The starting design is an antibody Fv modelled against an HMG box domain-containing protein from Diversispora epigaea.

Target sequence: MNSFDTLLANINRNNIHPPPEIEEVLNFFNSKKPMRDYNRCHTYKIFRYSVAKECKRIGEFNAILIGRTTNHLWNTSTSQEKAEYFNLAQRLYKKNKIYPTRRSSERKSITTVI

Starting design: VH: QVQLVQSGAEVKKPGSSVKVSCKASGGSISKMLISWVRQAPGQGLEWMGWIFTKGGSTNYAQKFQGRVIITADESSNTAYMELNSLKSEDTAVYYCAKDDSDEEQLLFFLDLRGFDIWGQGTMVTVSS VL: DIVLTQTPLSLPVSLGDQASISCRSSQSLVDKDGDIDLHWYLQKPGQSPKLLIYKVSDRASGVPDRFSGSGSGTDFTLKISRVEAEDLGVYFCSQADYTGIITFGAGTKLELK

The predicted pose of the binder on its target:
Amino acid sequence: MNSFDTLLANINRNNIHPPPEIEEVLNFFNSKKPMRDYNRCHTYKIFRYSVAKECKRIGEFNAILIGRTTNHLWNTSTSQEKAEYFNLAQRLYKKNKIYPTRRSSERKSITTVI
Amino acid sequence: QVQLVQSGAEVKKPGSSVKVSCKASGGSISKMLISWVRQAPGQGLEWMGWIFTKGGSTNYAQKFQGRVIITADESSNTAYMELNSLKSEDTAVYYCAKDDSDEEQLLFFLDLRGFDIWGQGTMVTVSS
Amino acid sequence: DIVLTQTPLSLPVSLGDQASISCRSSQSLVDKDGDIDLHWYLQKPGQSPKLLIYKVSDRASGVPDRFSGSGSGTDFTLKISRVEAEDLGVYFCSQADYTGIITFGAGTKLELK
Repeated sequence: MNSFDTLLANINRNNIHPPPEIEEVLNFFNSKKPMRDYNRCHTYKIFRYSVAKECKRIGEFNAILIGRTTNHLWNTSTSQEKAEYFNLAQRLYKKNKIYPTRRSSERKSITTVI
Repeated sequence: QVQLVQSGAEVKKPGSSVKVSCKASGGSISKMLISWVRQAPGQGLEWMGWIFTKGGSTNYAQKFQGRVIITADESSNTAYMELNSLKSEDTAVYYCAKDDSDEEQLLFFLDLRGFDIWGQGTMVTVSS
Repeated sequence: DIVLTQTPLSLPVSLGDQASISCRSSQSLVDKDGDIDLHWYLQKPGQSPKLLIYKVSDRASGVPDRFSGSGSGTDFTLKISRVEAEDLGVYFCSQADYTGIITFGAGTKLELK
């Protein structure tokens, strides 16, 4: 059994569906670099967060393998399961527009010689 | 501030191997995603692969699968790119480059933000 | 692998001109979460490439505001509002897919008429 099949066999889908609570997601993403100009927390990214969290619980940290696993699990999710993640993404986008994260200061991270 | 300094130019014969080093300063190389990118004379940029030690992963362009080995040594804070079975078309400048993304974004998402720090390049010439 | 096609391959300009460079991908770069990992670099003669724009439109540190990026789907554009001498060189677009496979466009040489 290859590493992909092994990881899939060990994943507990109940840790992926239903989606996590909005505050968990908000806290994770708001501690990072400033979000982009449009929807910051897209449906796939939130779904990948859940899959990656489950993979790390199992002891798998390989980002390529996690990415393949995410795509597979998304493609085999039901329409209702996908809709629940879409709903969470929309609620997160609306909430994040009201309380945007402060942009990281780029001046602190670079020394320029003129 | 992170800097990447590469080993010096190399002249190689066809069929041999080359190993180019890329020493990081200003941060731990194990927490960085380090790519290798080459550029043949007068040509464009060609991505070869990357290593992300903290995530336990490497990835290679299909063209280089089986010929390229990318490694990192935490104790010397140095990444390496080894290219085997050299041919004349492997004559190029070889760059190492660090992705701008932070450790957690790499671990969770493999969120690549482009190469913000580049080494100076290493010329590798393959000729008989 | 995703192919990036840049046009034009050579762009002759006069200083002060507006310049526009296109990067077209062989498939949509908008992934399932809407994230677009498309970046732009400038390589000046004899130098390593330098990151200009990341994630379609965000300027890297120290990059002047005369550089702007835009686009979505398969079509992306880098614009320079007023070309200066230090802007001459070869511009590359790049992308990363969700598995971390990276490809570059062939480059666009910005040069004086």

Numbering runs sequentially along each chain. Binder residues are marked VH or VL, and unmarked residues are the target's. All structures and binding effects here come from computation, not experiment.

CDR-H3 lays VH F108 and VH F109 against a helical surface that includes F28, F29, R48 and Y49. Nearby, VH W50 and VH N59 rest on I64, while CDR-L1 reaches Y44, K45 and N71.

## Trial 1: VL 32

The swap is K to R at VL position 32, where lysine lies against Y44 and hydrogen-bonds to N71 and N75. Predicted binding stays about level. Arginine keeps Y44 and N75 but drops N71, so one long cation seems able to replace the other.

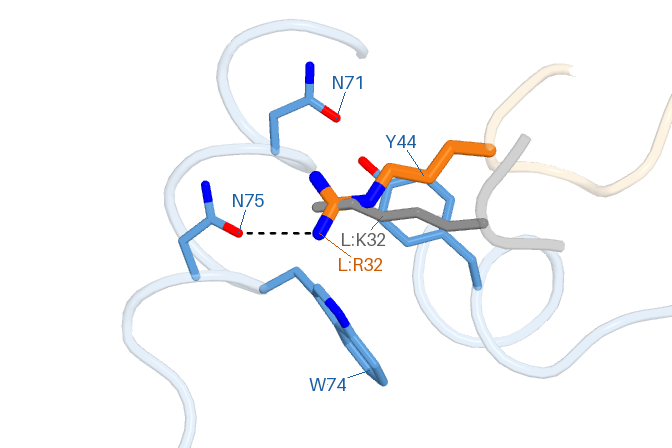
K to R at VL position 32 near Y44, N71, W74 and N75, with the old side chain gray, the new orange and target residues blue. Dashes in these pictures mark polar contacts in a single prediction; the text counts only contacts that most of the models share.

## Trial 2: VH 105

Q to L at VH position 105 replaces a glutamine that grazes K45. Introducing it is expected to raise binding, and it becomes the running best. Leucine meets K32 and Y38, and VH R113 gains a hydrogen bond to Y38. Lysine's hydrocarbon stem and tyrosine's ring plausibly suit a nonpolar neighbor.

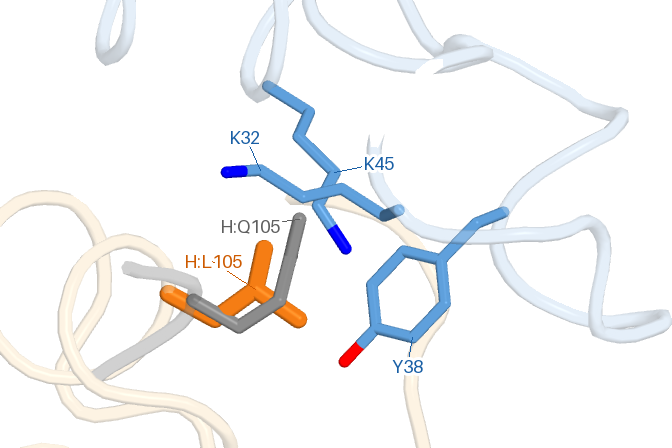
Q to L at VH position 105, with K32, Y38 and K45.

## Trial 3: VH 57

S to A at VH position 57 alters a residue that only brushes N62. The binder is predicted to bind about as before, and the swap is set aside. Alanine brushes N62 too, suggesting the hydroxyl adds little.

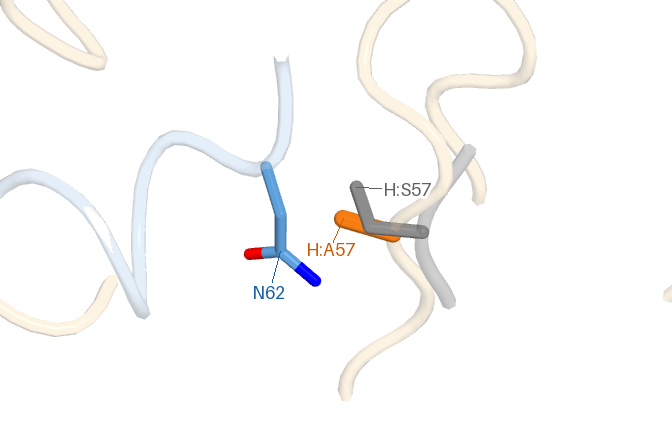
S to A at VH position 57, beside N62.

## Trial 4: VH 100 and 106

D to G at VH position 100 comes with L to D at VH position 106. In the running best, the aspartate has no lasting contact and the leucine skims A63. The pair is likely very detrimental to binding. No reliable pose emerges, so contacts cannot explain the loss or assign it to either swap.

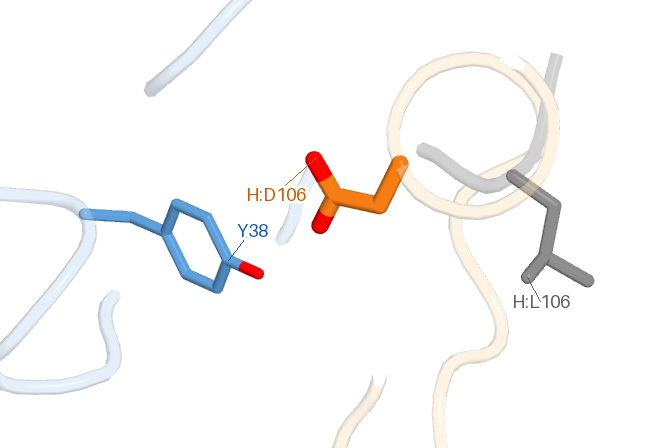
L to D at VH position 106, overlaid on the earlier pose, with Y38.

## Trial 5: VH 106 and VL 32

L to I at VH position 106 joins K to R at VL position 32. The leucine skims A63, while the lysine contacts Y44 and N71. Together they make the binder superior in predicted binding, and both are carried forward. Isoleucine still skims A63, and VL R32 keeps both partners while adding a hydrogen bond from its backbone to H42. That bond may help, but neither swap can claim the gain alone.

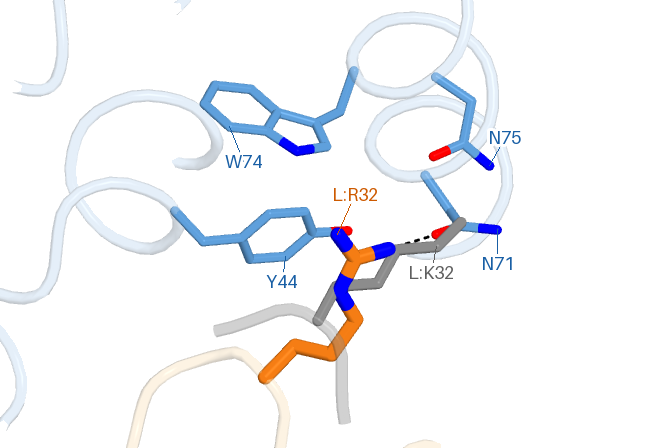
K to R at VL position 32, with Y44, N71, W74 and N75.

## Trial 6: VH 105

L to A at VH position 105 shortens a side chain now nestled against K32 and M35. The prediction is reduced binding. Alanine makes no lasting contact, and the VH D102 salt bridge to K32 disappears. A methyl group is probably too short for this patch.

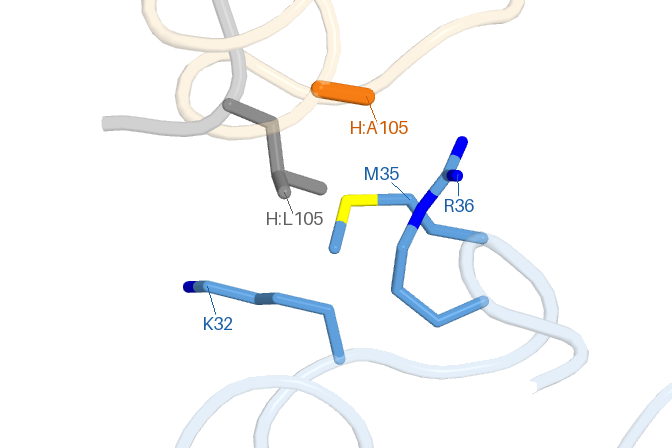
L to A at VH position 105, with K32, M35 and R36.

## Trial 7: VH 105 and VL 32

L to D at VH position 105 is paired with R to M at VL position 32. The leucine touches K32 and M35, and the arginine touches H42, Y44 and N71. Predicted binding moves downward. Aspartate hardly reaches K32, while methionine lies against Y44 and W74 without arginine's hydrogen bonds. Either loss could contribute.

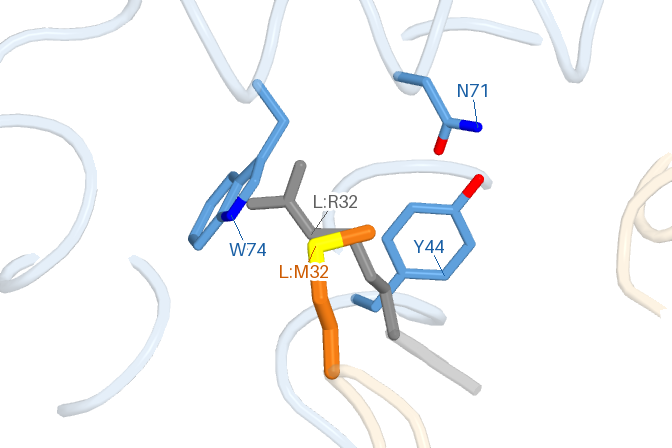
R to M at VL position 32, with the old binder overlaid on the new pose, near Y44, N71 and W74.

## Trial 8: VH 109 and VL 58

F to R at VH position 109 accompanies D to G at VL position 58. The phenylalanine sits among F28, F29, K45, R48 and Y49, and the aspartate forms a salt bridge with R36. The pair is expected to lower binding sharply. Arginine touches only F29 and M35, and glycine loses the bridge. A cation probably fits poorly among aromatic and basic residues, though the two effects are entangled.

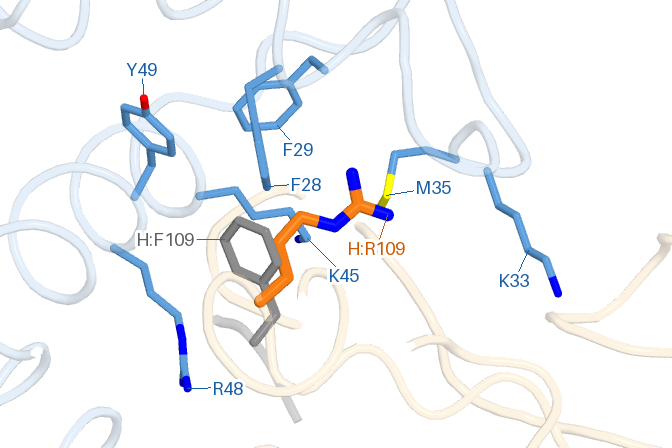
F to R at VH position 109, with F28, F29, K33, M35, K45, R48 and Y49.

## Trial 9: VH 113 and VL 32

The swaps are R to E at VH position 113, which grazes P34 and M35, and R to K at VL position 32, which engages H42, Y44 and N71. The modelled binder binds less readily. Glutamate gains a salt bridge to K33, but lysine retains only a glancing contact with Y44. The new bridge apparently cannot offset what the pair gives up.

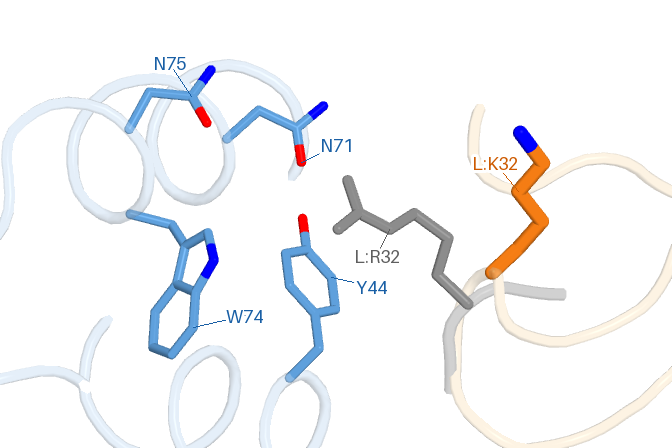
R to K at VL position 32, with Y44, N71, W74 and N75.

## Trial 10: VH 105

L to D at VH position 105 now comes alone, replacing the leucine against K32 and M35. It is likely detrimental to binding. Aspartate hardly touches K32 despite their opposite charges. As with glutamine and alanine, the inference is that this spot prefers nonpolar bulk.

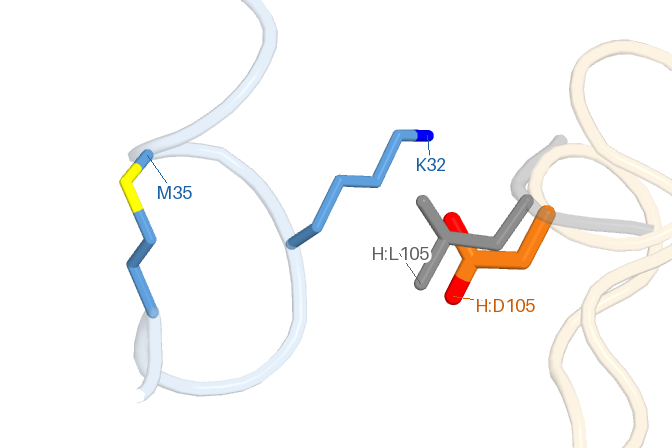
L to D at VH position 105, with K32 and M35.

## Trial 11: VL 34

G to P at VL position 34 changes a residue with no stable target contact. Predicted binding is on par with the running best, which stays unchanged. Proline reaches H42 and I110, but the VH G55 backbone bond to N62 is lost as the pose moves. Gains and losses may cancel.

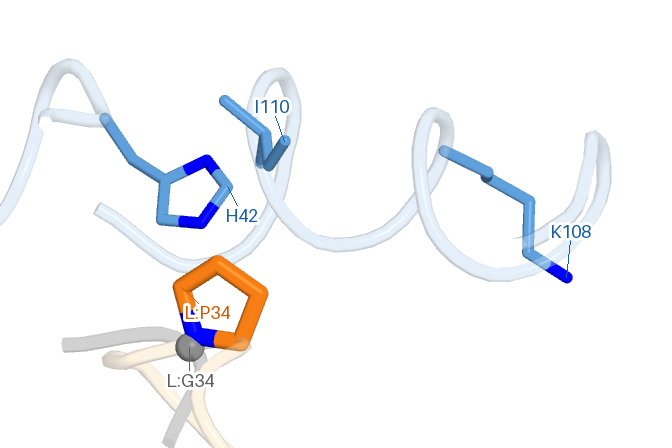
G to P at VL position 34, with H42, K108 and I110.

## Trial 12: VH 55

G to N at VH position 55 replaces the glycine that bonds backbone to backbone with N62. The predicted call is weaker binding. Asparagine instead lies against F61 and hydrogen-bonds to its backbone. Having no side chain may let glycine make the more favorable approach.

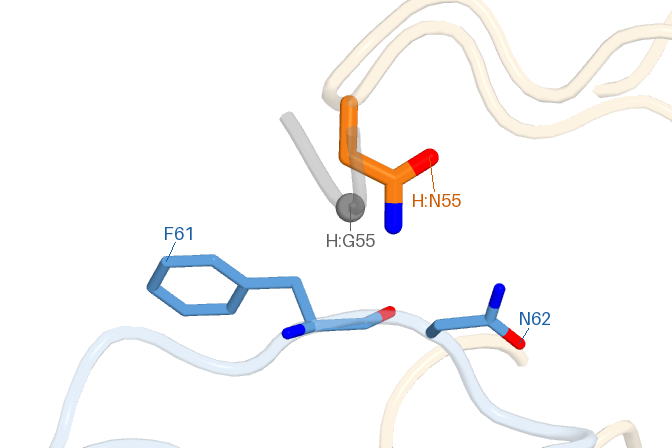
G to N at VH position 55, with F61 and N62.

## Trial 13: VL 58

D to N at VL position 58 neutralizes the salt-bridge partner of R36. Predicted binding barely moves, and aspartate stays. Asparagine settles against D37 in a shifted pose, perhaps compensating for the bridge.

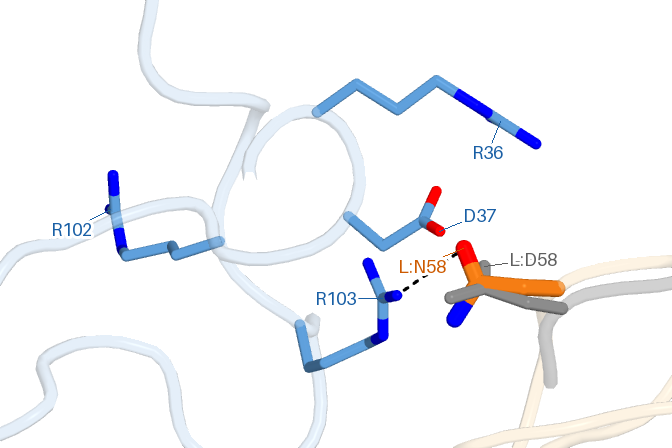
D to N at VL position 58, with R36, D37, R102 and R103.

## Trial 14: VH 100

D to G at VH position 100 returns alone, removing a side chain with no lasting target contact. It is expected to raise binding and joins the running best. Glycine makes no lasting contact either, though VL D33 gains packing against Y44. The contacts explain little, but CDR-H3 may settle more easily. This casts suspicion on VH D106 in trial 4, although the background differed.

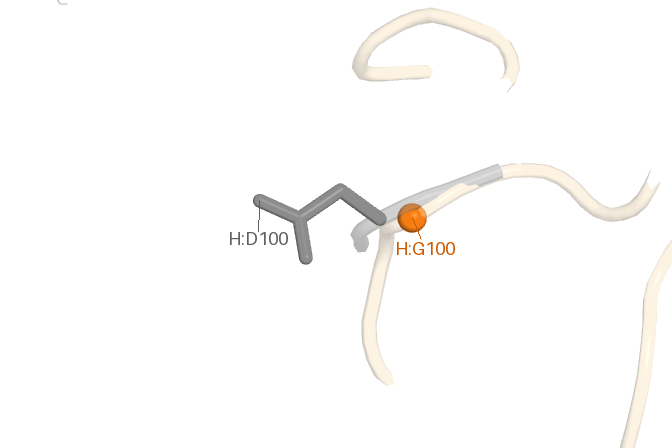
D to G at VH position 100, with no target residue close enough to draw.

## Trial 15: VL 58

D to N at VL position 58 is repeated on the new running best, where aspartate still pairs with R36. The binder is now predicted to bind less readily. Asparagine finds no stable partner this time, so the lost bridge presumably goes uncompensated.

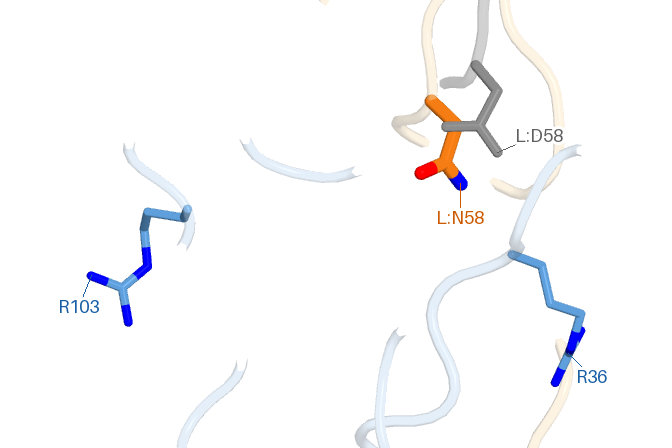
D to N at VL position 58, with R36 and R103.

## Trial 16: VH 56 and VL 33

G to N at VH position 56, which brushes N62, comes with D to G at VL position 33, which hydrogen-bonds to R40 and the backbone of Y44 and K45. The pair is likely neutral for binding and is not kept. Asparagine still brushes N62, and glycine only grazes H42 and Y44. The contacts do not explain why losing those bonds costs so little.

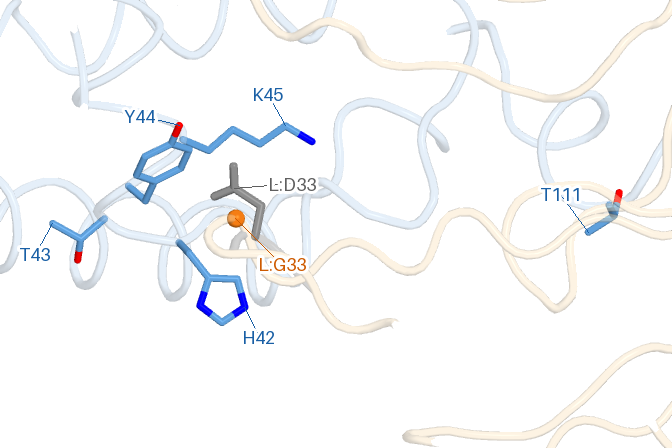
D to G at VL position 33, with H42, T43, Y44, K45 and T111.

## Trial 17: VH 109

F to T at VH position 109 replaces the ring lodged among F28, F29, P34, K45, R48 and Y49. Predicted binding is far inferior to the running best. Threonine retains only F29 and K45, and VH L110 leaves A63. This site seems to need a large, nonpolar ring, which neither threonine nor arginine supplies.

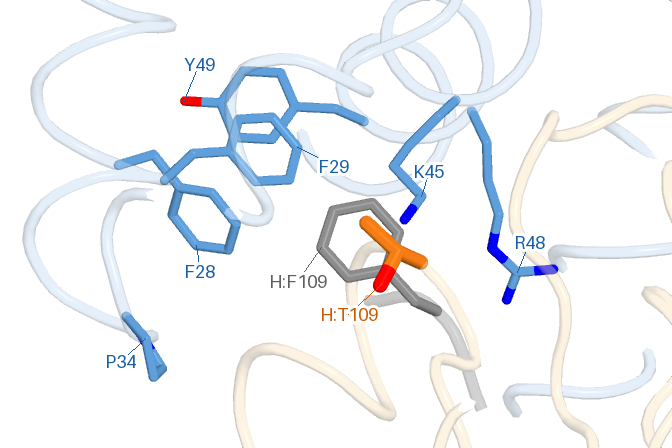
F to T at VH position 109, with F28, F29, P34, K45, R48 and Y49.

## What the target wants

The best design comes from trial 14, carrying VH G100, VH L105, VH I106 and VL R32. It has a confidently modelled interface and far better predicted binding than the start.

Final design: VH: QVQLVQSGAEVKKPGSSVKVSCKASGGSISKMLISWVRQAPGQGLEWMGWIFTKGGSTNYAQKFQGRVIITADESSNTAYMELNSLKSEDTAVYYCAKDGSDEELILFFLDLRGFDIWGQGTMVTVSS VL: DIVLTQTPLSLPVSLGDQASISCRSSQSLVDRDGDIDLHWYLQKPGQSPKLLIYKVSDRASGVPDRFSGSGSGTDFTLKISRVEAEDLGVYFCSQADYTGIITFGAGTKLELK

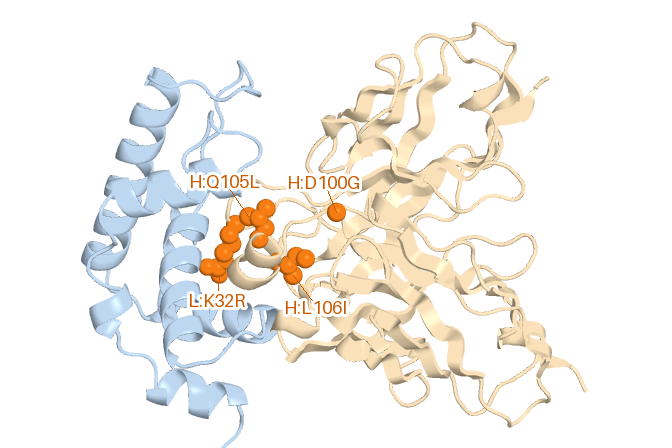
The final complex, with the target pale blue, the binder pale orange and side chains that differ from the start as orange spheres.

The predictions favor a nonpolar CDR-H3 core: phenylalanine at VH 109 among F28, F29 and Y49, and leucine at VH 105 against K32. VH F108 also packs extensively, though it was never varied. Glycine is favored at VH 55 and VH 100, and the pairing of VH I106 with VL R32 is worth keeping.

Around that core, acidic residues meet the target's basic ones: VH D102 and VH E104 at K32, VL D35 at R40 and K45, and VL D58 at R36. Of these, only VL D58 was varied, and its value depends on context. Opposite charge alone does not ensure a gain, and the predictions argue against trading nonpolar bulk at VH 105 or VH 109 for small, polar or charged side chains.